# Shaping a minibinder for an Fe2OG dioxygenase domain-containing protein

The target is an Fe2OG dioxygenase domain-containing protein from Burkholderiaceae.

Target sequence: MGLLFEQSRLERVRTWAIANKQRFRPNGFGRQFALLQEFPDVPDAIWDIKRDVVAHFGLHDLPQEPLYRDLCGVITEGGAVHPHRDSNQGMLVHTRFNVMVSRPDGGGVPMIDGMLVDVPEGGIFRVDAGLLTHSCTPVIGARPRIILSFGFLSPLDRFSGLPFCISTP

Starting minibinder sequence: MTIEEKIELLEDNSMVEIDKDGNIIGGKVYEKDEETLNYIIADRESEGNTVEVEKVEDKYLVFAFDEDGELVALYLI

Predicted structure:
């Protein structure tokens, strides 16, 4: 059964992100992010969302990914993510659970292991970042892609056979 | 660890990130793609880094430096 966040909760995050994105760190063309543990005045709504993601997917026993931990990412028109994998930690896979806070009018589509993943606004997608090549298609139009990304370290087969996105209405 | 020692640790089509103390703190592995080098240069320059590229045999060694001239990333592509 999927988890889909309501627009009222997403709007609080979008408003904060848009108001603060000039303070985010640049991360390539059209891309910037905030490390949430280090950013001032992060809204409680973000941590409430993380709590719900952790509870829904049973993530309490997983260590936090140590480099980026939790972040808010913004991609504006023309920005994209080049195909890559991220570093694991020993035997544990760098794994991210991402909430689609703002879905662009076109593009900005996650690609994981060669497959485009259709993620509704308020939906959650998992990226096995240390295991599977992933990317994001260029954002089209003025509405940015905004995600909350919560990073964990997981055993290799912890999510084996599960879909990347289960966010059904 | 010296720069030369860091270069010796690089795997093909990979990169490492380097903190202010010179420690390796993470990395990425890229798909083998003729556009990867250009993407990396554009990415780093958009972050305000100075990028230097050295051809080594049939690959490229890419250095990214911050505003203070400190090495912050190293790639073998």

All structures and outcomes here come from computed predictions, not from measurements.

## The binder's second helix

What does Tyr39→Asn + Glu47→His in the binder do to binding? It greatly weakens predicted binding relative to the starting design, our first baseline. In that design, binder Tyr39 hydrogen-bonds to target Arg31 and rests against His82, while binder Glu47 lies against target Pro26 and Asn27. The variant cannot be placed reliably, so its contacts are unknown. Asparagine may lack the reach and flat surface that tyrosine offers, but either change could be responsible.

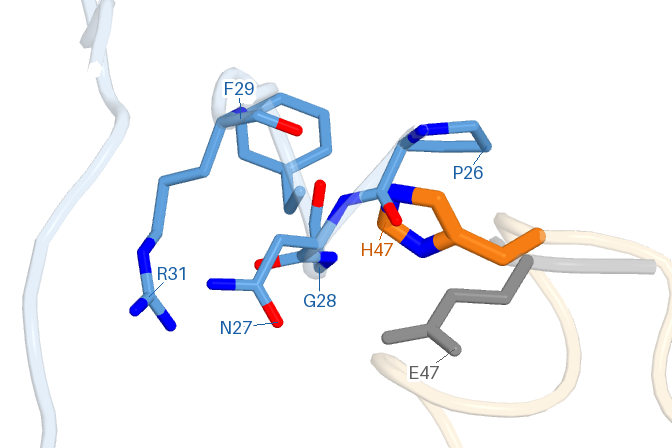
Glu47→His overlaid on the baseline pose near target Pro26, Asn27 and Gly28, with the old side chain gray, the new one orange and target residues blue. Each close-up shows one of several predicted models, with close polar atoms joined by dashes; the description keeps to bonds found in a majority of the models.

Can Tyr39→Asp + Ser46→Met be regarded as beneficial for engaging the target? No, it is predicted to be highly detrimental. Besides the tyrosine ring, the binder gives up the Ser46 hydroxyl, which hydrogen-bonds to the backbone of target Gly28. Methionine is bulkier and has no hydroxyl, although without a dependable model of the complex its effect remains a guess.

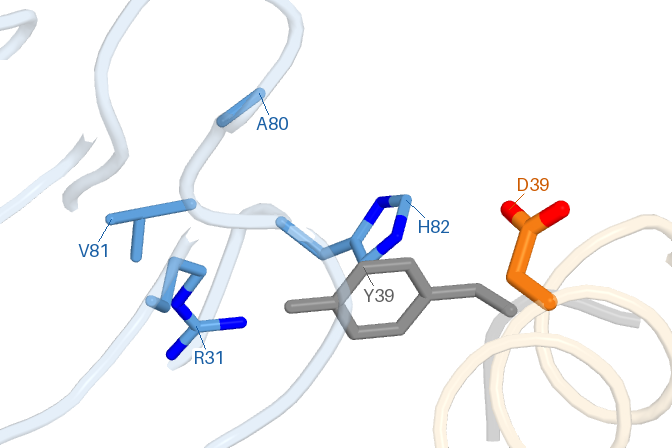
Tyr39→Asp beside target Arg31, Ala80, Val81 and His82.

Is Glu31→Lys + Tyr39→Gln something you would regret ordering? Probably, since computed binding gets much worse. Glu31, in a binder loop, touches and hydrogen-bonds to target Thr133, and lysine reverses its charge. No clear bound arrangement emerges. The steps so far all remove binder Tyr39, which suggests that its ring matters, though none tests it alone.

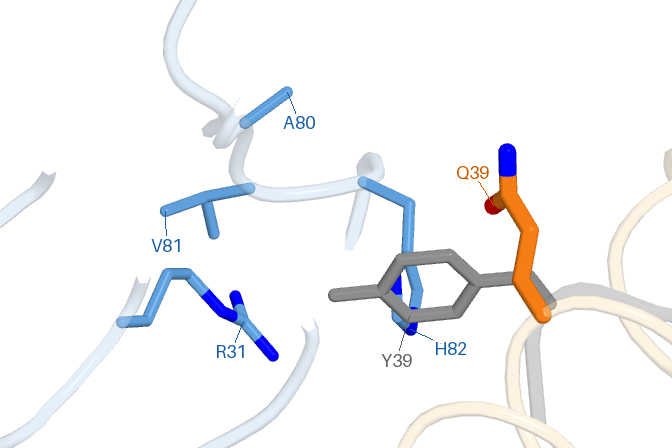
Tyr39→Gln with target Arg31 and His82 nearby.

## The binder's strands and the end of the helix

True or false: compared with the baseline, Glu17→Met + Thr36→Asn changes binding very little. False; predicted binding deteriorates. Glu17, on the binder's first strand, hydrogen-bonds to target Tyr68, and Thr36, on its second helix, does the same with target His82. Methionine is a poor hydrogen-bond partner, and asparagine holds its polar group differently from threonine. Either bond might suffer, but the variant's placement is too uncertain to tell.

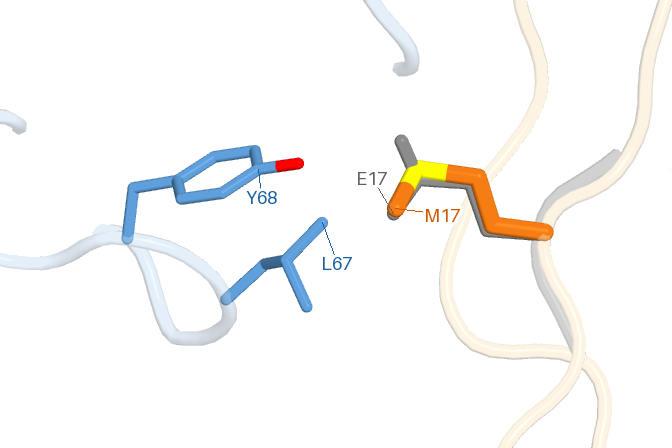
Glu17→Met superimposed on the baseline pose, next to target Leu67 and Tyr68.

What happens to binding with Ile25→Val + Gly27→Leu? It is predicted to strengthen greatly, and this design becomes the baseline. Both positions are on the binder's second strand, where Gly27 pairs backbone to backbone with target Ser87. Leucine keeps that pairing, settles against target Leu67 and gains a hydrogen bond from its backbone to target Tyr68. Binder position 25 only grazes the target before and after. The new hydrophobic contact is therefore the likelier cause, though the changes are not tested separately.

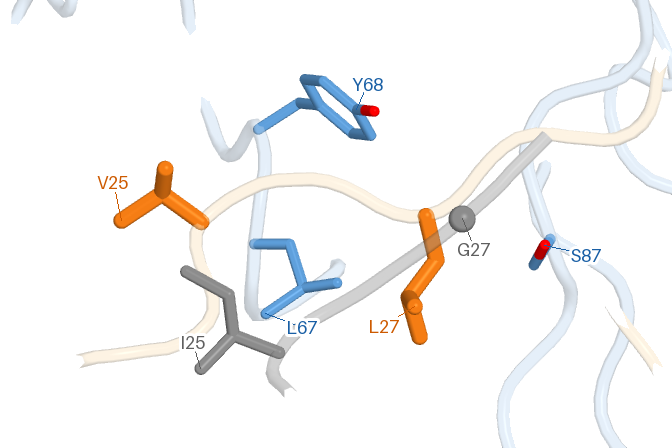
Gly27→Leu and Ile25→Val with target Leu67, Tyr68 and Ser87.

Does Glu11→Lys + Glu47→Asp count as beneficial for engaging the target? Yes, modelled binding improves, and both changes join the baseline. Binder Glu47 by now lies along target Pro26, Asn27 and Gly28 and hydrogen-bonds to the Gly28 backbone. Aspartate keeps that bond and the Pro26 and Asn27 contacts with a shorter side chain, which may be easier to hold in place. Position 11, on the binder's first helix, has no lasting target contact in either form, but its charge reversal could contribute indirectly.

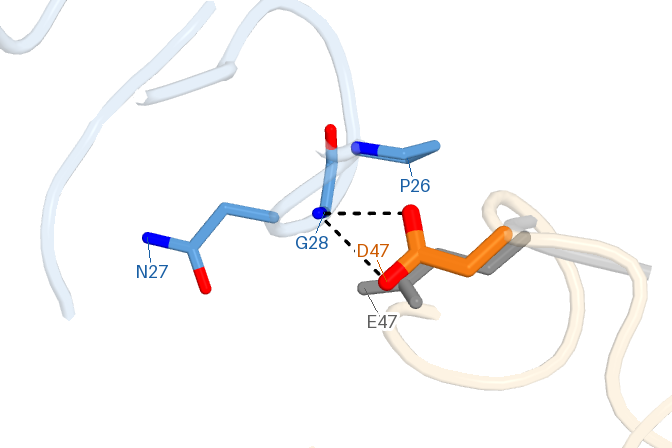
Glu47→Asp beside target Pro26, Asn27 and Gly28.

Would you regret ordering Val25→Ile + Asp47→Glu? Probably, as binding is expected to get worse. This step restores two of the binder's starting residues. Ile25 now leans on target Arg25, where valine only brushed Leu67 and Tyr68. Glu47 keeps the bond to target Gly28 and adds packing there. More contact evidently need not mean a better design. The result fits a preference for aspartate at 47, valine at 25, or both.

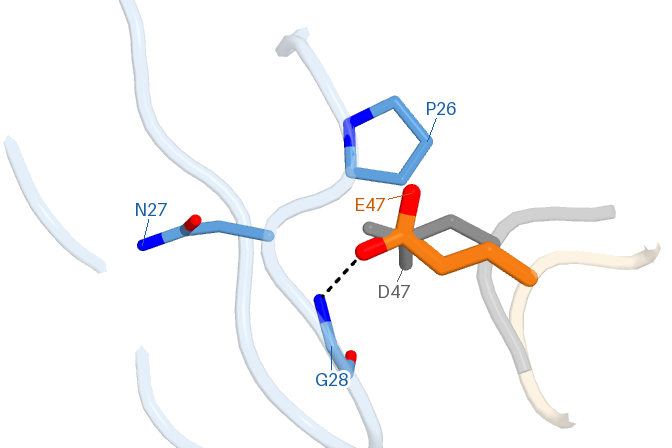
Asp47→Glu alongside target Pro26, Asn27 and Gly28.

## The second strand and its flanking loops

True or false: Val25→Tyr + Leu27→Val leaves binding close to the baseline. False; predicted binding falls sharply. Binder Val27 still touches target Leu67 and keeps leucine's backbone bonds, while the large Tyr25 merely skims the target around Arg25, Phe33 and Leu35 as well as Leu67 and Tyr68. Elsewhere, binder Asn13 loses its hydrogen bond to target Ser87, and binder Lys28 its salt bridge to target Asp86. The new shapes may shift the strand enough to disturb these polar links.

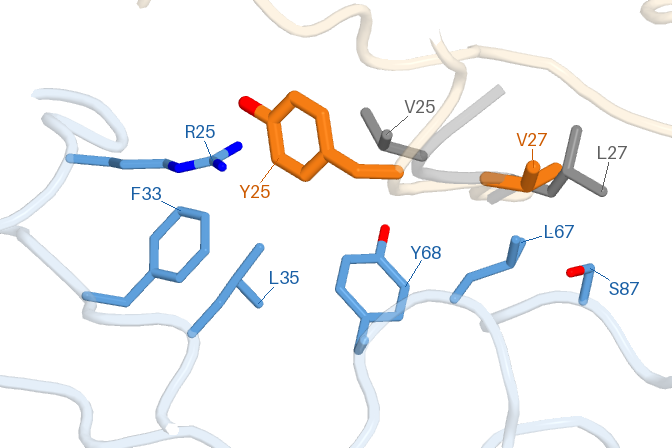
Leu27→Val and Val25→Tyr among target Arg25, Phe33, Leu35, Leu67, Tyr68 and Ser87.

What does Tyr30→Glu + Asp47→Gly do to binding? It weakens it severely in the prediction, leaving no trustworthy bound structure. In the baseline, binder Tyr30 sits in the loop after the second strand, against target His82 and His84. Glutamate offers those histidines no aromatic surface, and glycine at 47 has no side chain to reach target Gly28. Either loss could explain the result.

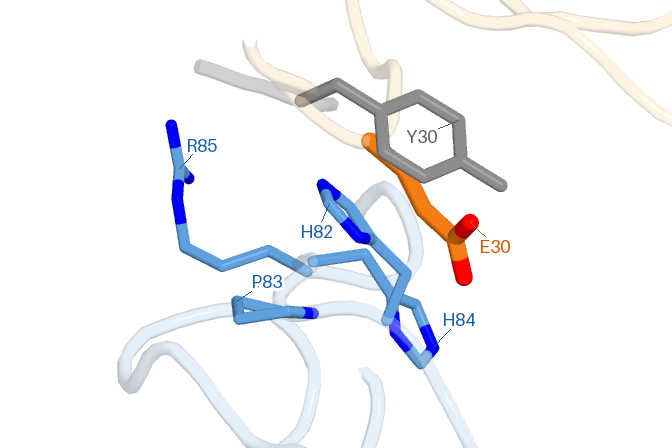
Tyr30→Glu laid onto the baseline pose by target His82, Pro83, His84 and Arg85.

Can Leu27→Phe + Asp47→Asn be considered beneficial? No, it is computed to harm binding badly. Binder Phe27 rests on target Ser87, without leucine's Leu67 contact or its backbone hydrogen bonds, which suggests that the ring is too bulky for the strand to pair. Binder Asn47 retains the bond to target Gly28 but leaves Asn27, and binder Asp43 loses its salt bridge to target Arg31.

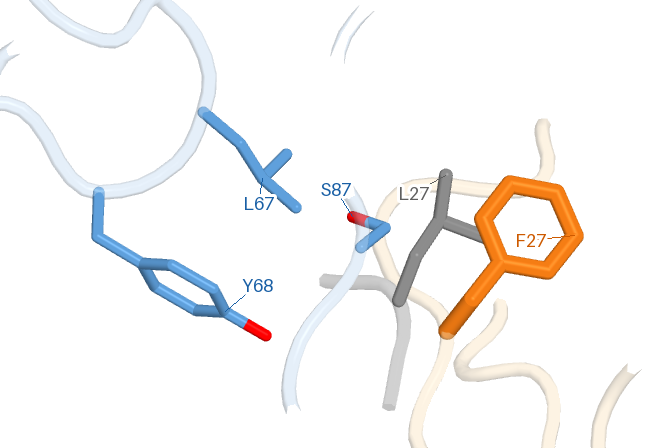
Leu27→Phe near target Leu67, Tyr68 and Ser87.

Is Gly26→Phe + Tyr30→Ile an order you would regret? Probably, because predicted binding is far worse. Binder Gly26 has only glancing contact with target Leu67 and Tyr68, and a phenyl ring may crowd that spot. Isoleucine keeps binder position 30 hydrophobic, but presents a branched shape to the target histidines in place of a flat ring. The variant has no reliable placement against which to check either idea.

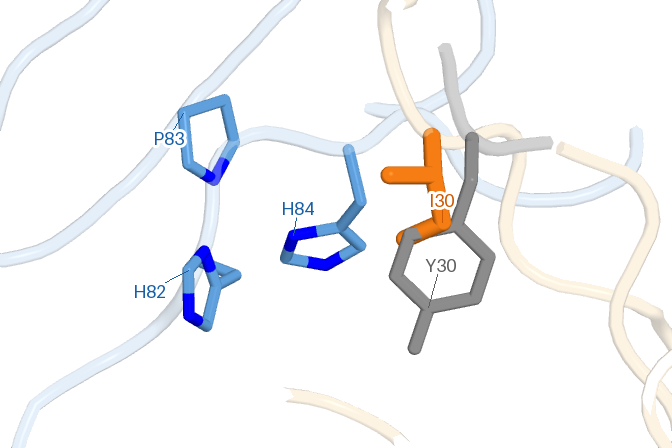
Tyr30→Ile beside target His82, Pro83 and His84.

True or false: Ile24→Trp + Leu27→Glu makes little difference to binding. False; modelled binding deteriorates greatly. Binder loop position 24 scarcely reaches target Leu67 with either side chain. Binder Glu27 still contacts target Leu67 and bonds to Tyr68, but its backbone pairing with Ser87 gives way to a side-chain hydrogen bond. Losing that pairing and putting a charge beside a hydrophobic residue are both plausible costs.

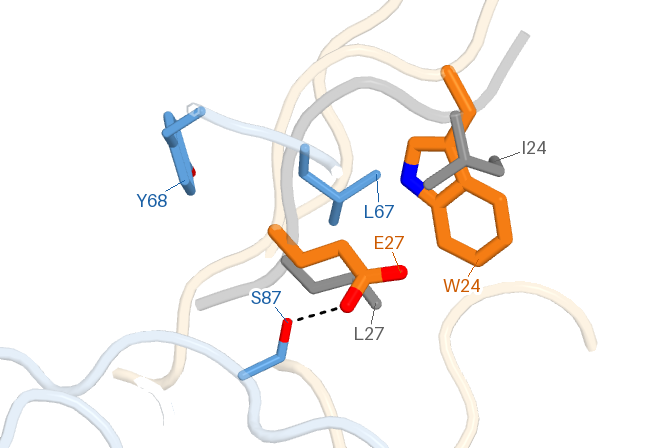
Leu27→Glu and Ile24→Trp with target Leu67, Tyr68 and Ser87.

How does Gly26→Arg + Lys28→Ala affect binding? It is predicted to weaken it. Binder Arg26 gains packing and a hydrogen bond with target Tyr68, which glycine hardly touched. However, alanine cannot replace binder Lys28 against target His84 or in the salt bridge to Asp86. Binder Leu27 also lets go of target Leu67 and Tyr68, and binder Asn13 loses its bond to target Ser87. The new contact apparently does not repay these losses.

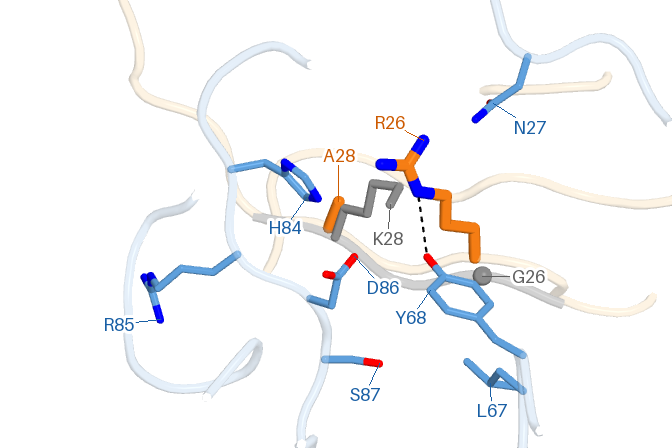
Lys28→Ala and Gly26→Arg among target residues including Leu67, Tyr68, His84 and Asp86.

Can Tyr30→Gln + Asp47→His be regarded as helping the binder engage? No, the prediction is strongly unfavorable, and the complex is too uncertain to read contacts from. Glutamine removes the ring that lay against target His82 and His84, while histidine puts a larger, mostly neutral group where a small acid met the target's Gly28 backbone. As when these two positions changed together before, their effects cannot be separated.

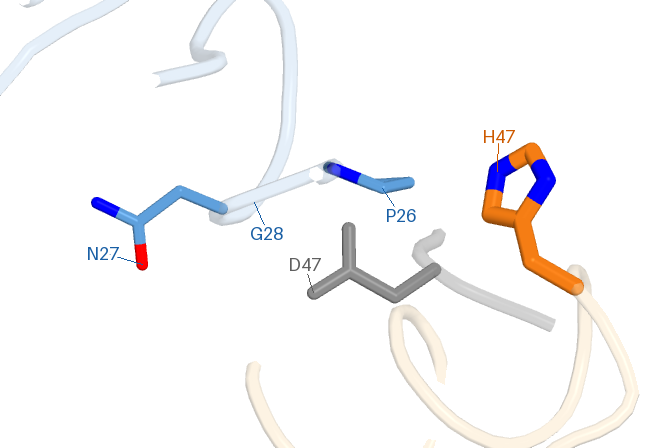
Asp47→His overlaid on the baseline pose near target Pro26, Asn27 and Gly28.

## The supporting scaffold and the binding face

Is Lys59→Gly + Val62→Ile something you would regret ordering? No, it improves predicted binding, and both changes pass into the baseline. Position 59 is in a binder loop and position 62 on its fourth strand, and neither makes sustained contact with the target before or after. The contacts do not explain this gain. Glycine might ease a turn, or isoleucine might fill out the fold, but both ideas are conjecture.

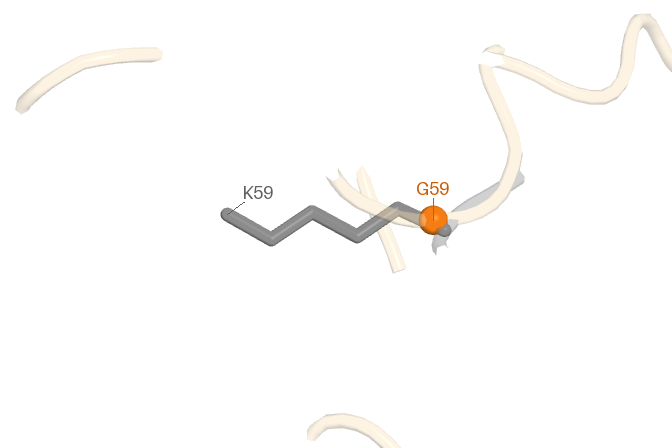
Lys59→Gly, with no target residue near enough to be drawn.

True or false: compared with this baseline, Tyr30→Gln + Tyr39→Asp changes binding very little. False; computed binding declines. Binder Gln30 only brushes target Pro83 and His84, where tyrosine lay against both histidines. Binder Asp39 still touches target His82 but lacks tyrosine's hydrogen bond to Arg31, so an opposite charge alone seems insufficient. Binder Asp43 gains a bond to target His82, while binder Thr36 loses its own and binder Lys28 loses its salt bridge. The tyrosines may thus also help position their neighbors.

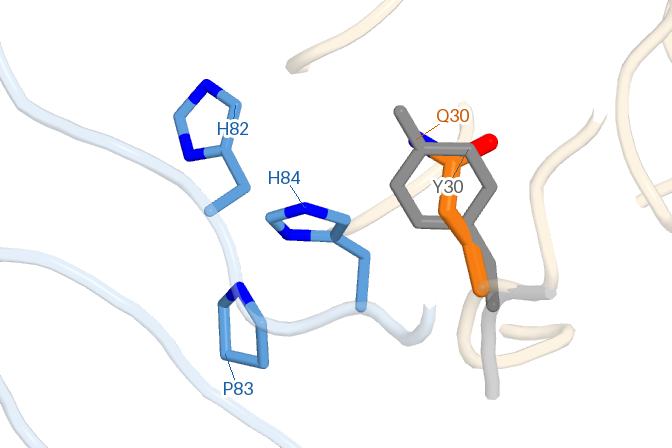
Tyr30→Gln next to target His82, Pro83 and His84.

What does Asp47→Gln + Val56→Leu do to binding? It weakens predicted binding, so the baseline stands. Binder Asp47 touches target Pro26 and hydrogen-bonds to the Gly28 backbone, whereas glutamine lies against Asn27 and Gly28 without that bond. Binder Ser46 also stops packing against target Phe29. Binder loop position 56 has no persistent target contact either way, making the helix change the likelier cause.

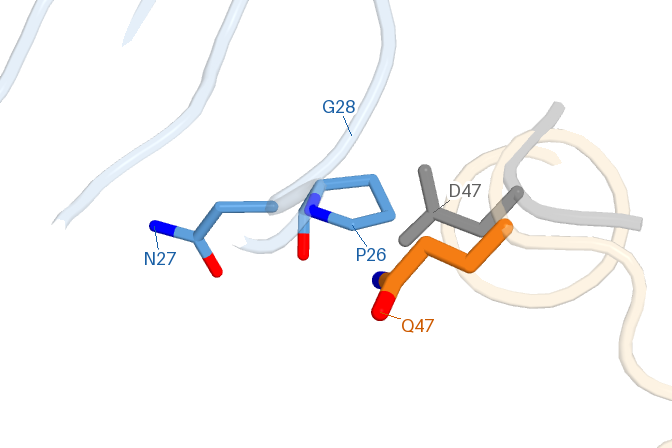
Asp47→Gln beside target Pro26, Asn27 and Gly28.

## What the target asks of a binder

The best design overall carries Glu11→Lys + Ile25→Val + Gly27→Leu + Glu47→Asp + Lys59→Gly + Val62→Ile. It is predicted to bind far better than the starting design, with a confidently modelled interface.

Final sequence: MTIEEKIELLKDNSMVEIDKDGNIVGLKVYEKDEETLNYIIADRESDGNTVEVEKVEDGYLIFAFDEDGELVALYLI

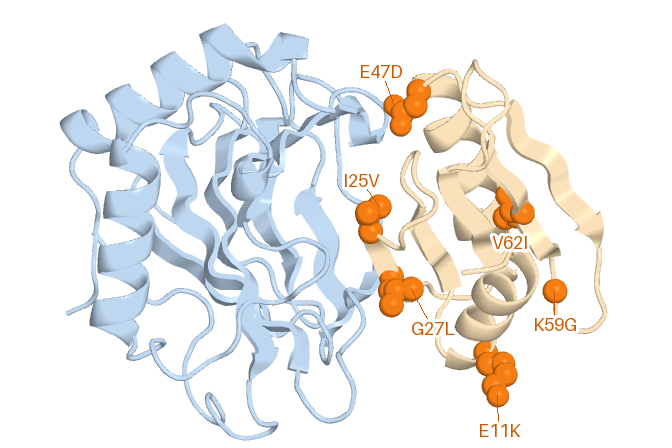
The whole final complex, with the target pale blue, the binder pale orange and side chains that differ from the start as orange spheres.

The predictions favor a binder strand that pairs with the target backbone, joining binder Leu27 to target Ser87 and binder Val29 to target Arg85. Position 27 appears to want a medium-sized hydrophobic side chain against target Leu67: designs with valine, phenylalanine or glutamate in place of leucine all fare far worse. Nearby, the favored design has a positive Lys28 for target Asp86, a polar Asn13 for target Ser87 and an aromatic Tyr30 for target His82 and His84.

On the binder's second helix, the predictions favor keeping Tyr39 against target Arg31 and His82, with the Thr36 hydroxyl bonding to that histidine and the acidic Asp43 pairing with that arginine. Small polar side chains suit the target's backbone, with binder Ser46 at target Phe29 and binder Asp47 at target Gly28.

The predictions discourage replacing either interface tyrosine, adding bulk at binder positions 24 to 26, and lengthening or neutralizing Asp47. Because every step pairs two changes, each of these preferences is an inference. Together they suggest adding hydrophobic contact only where the backbone pairing and salt bridges survive it.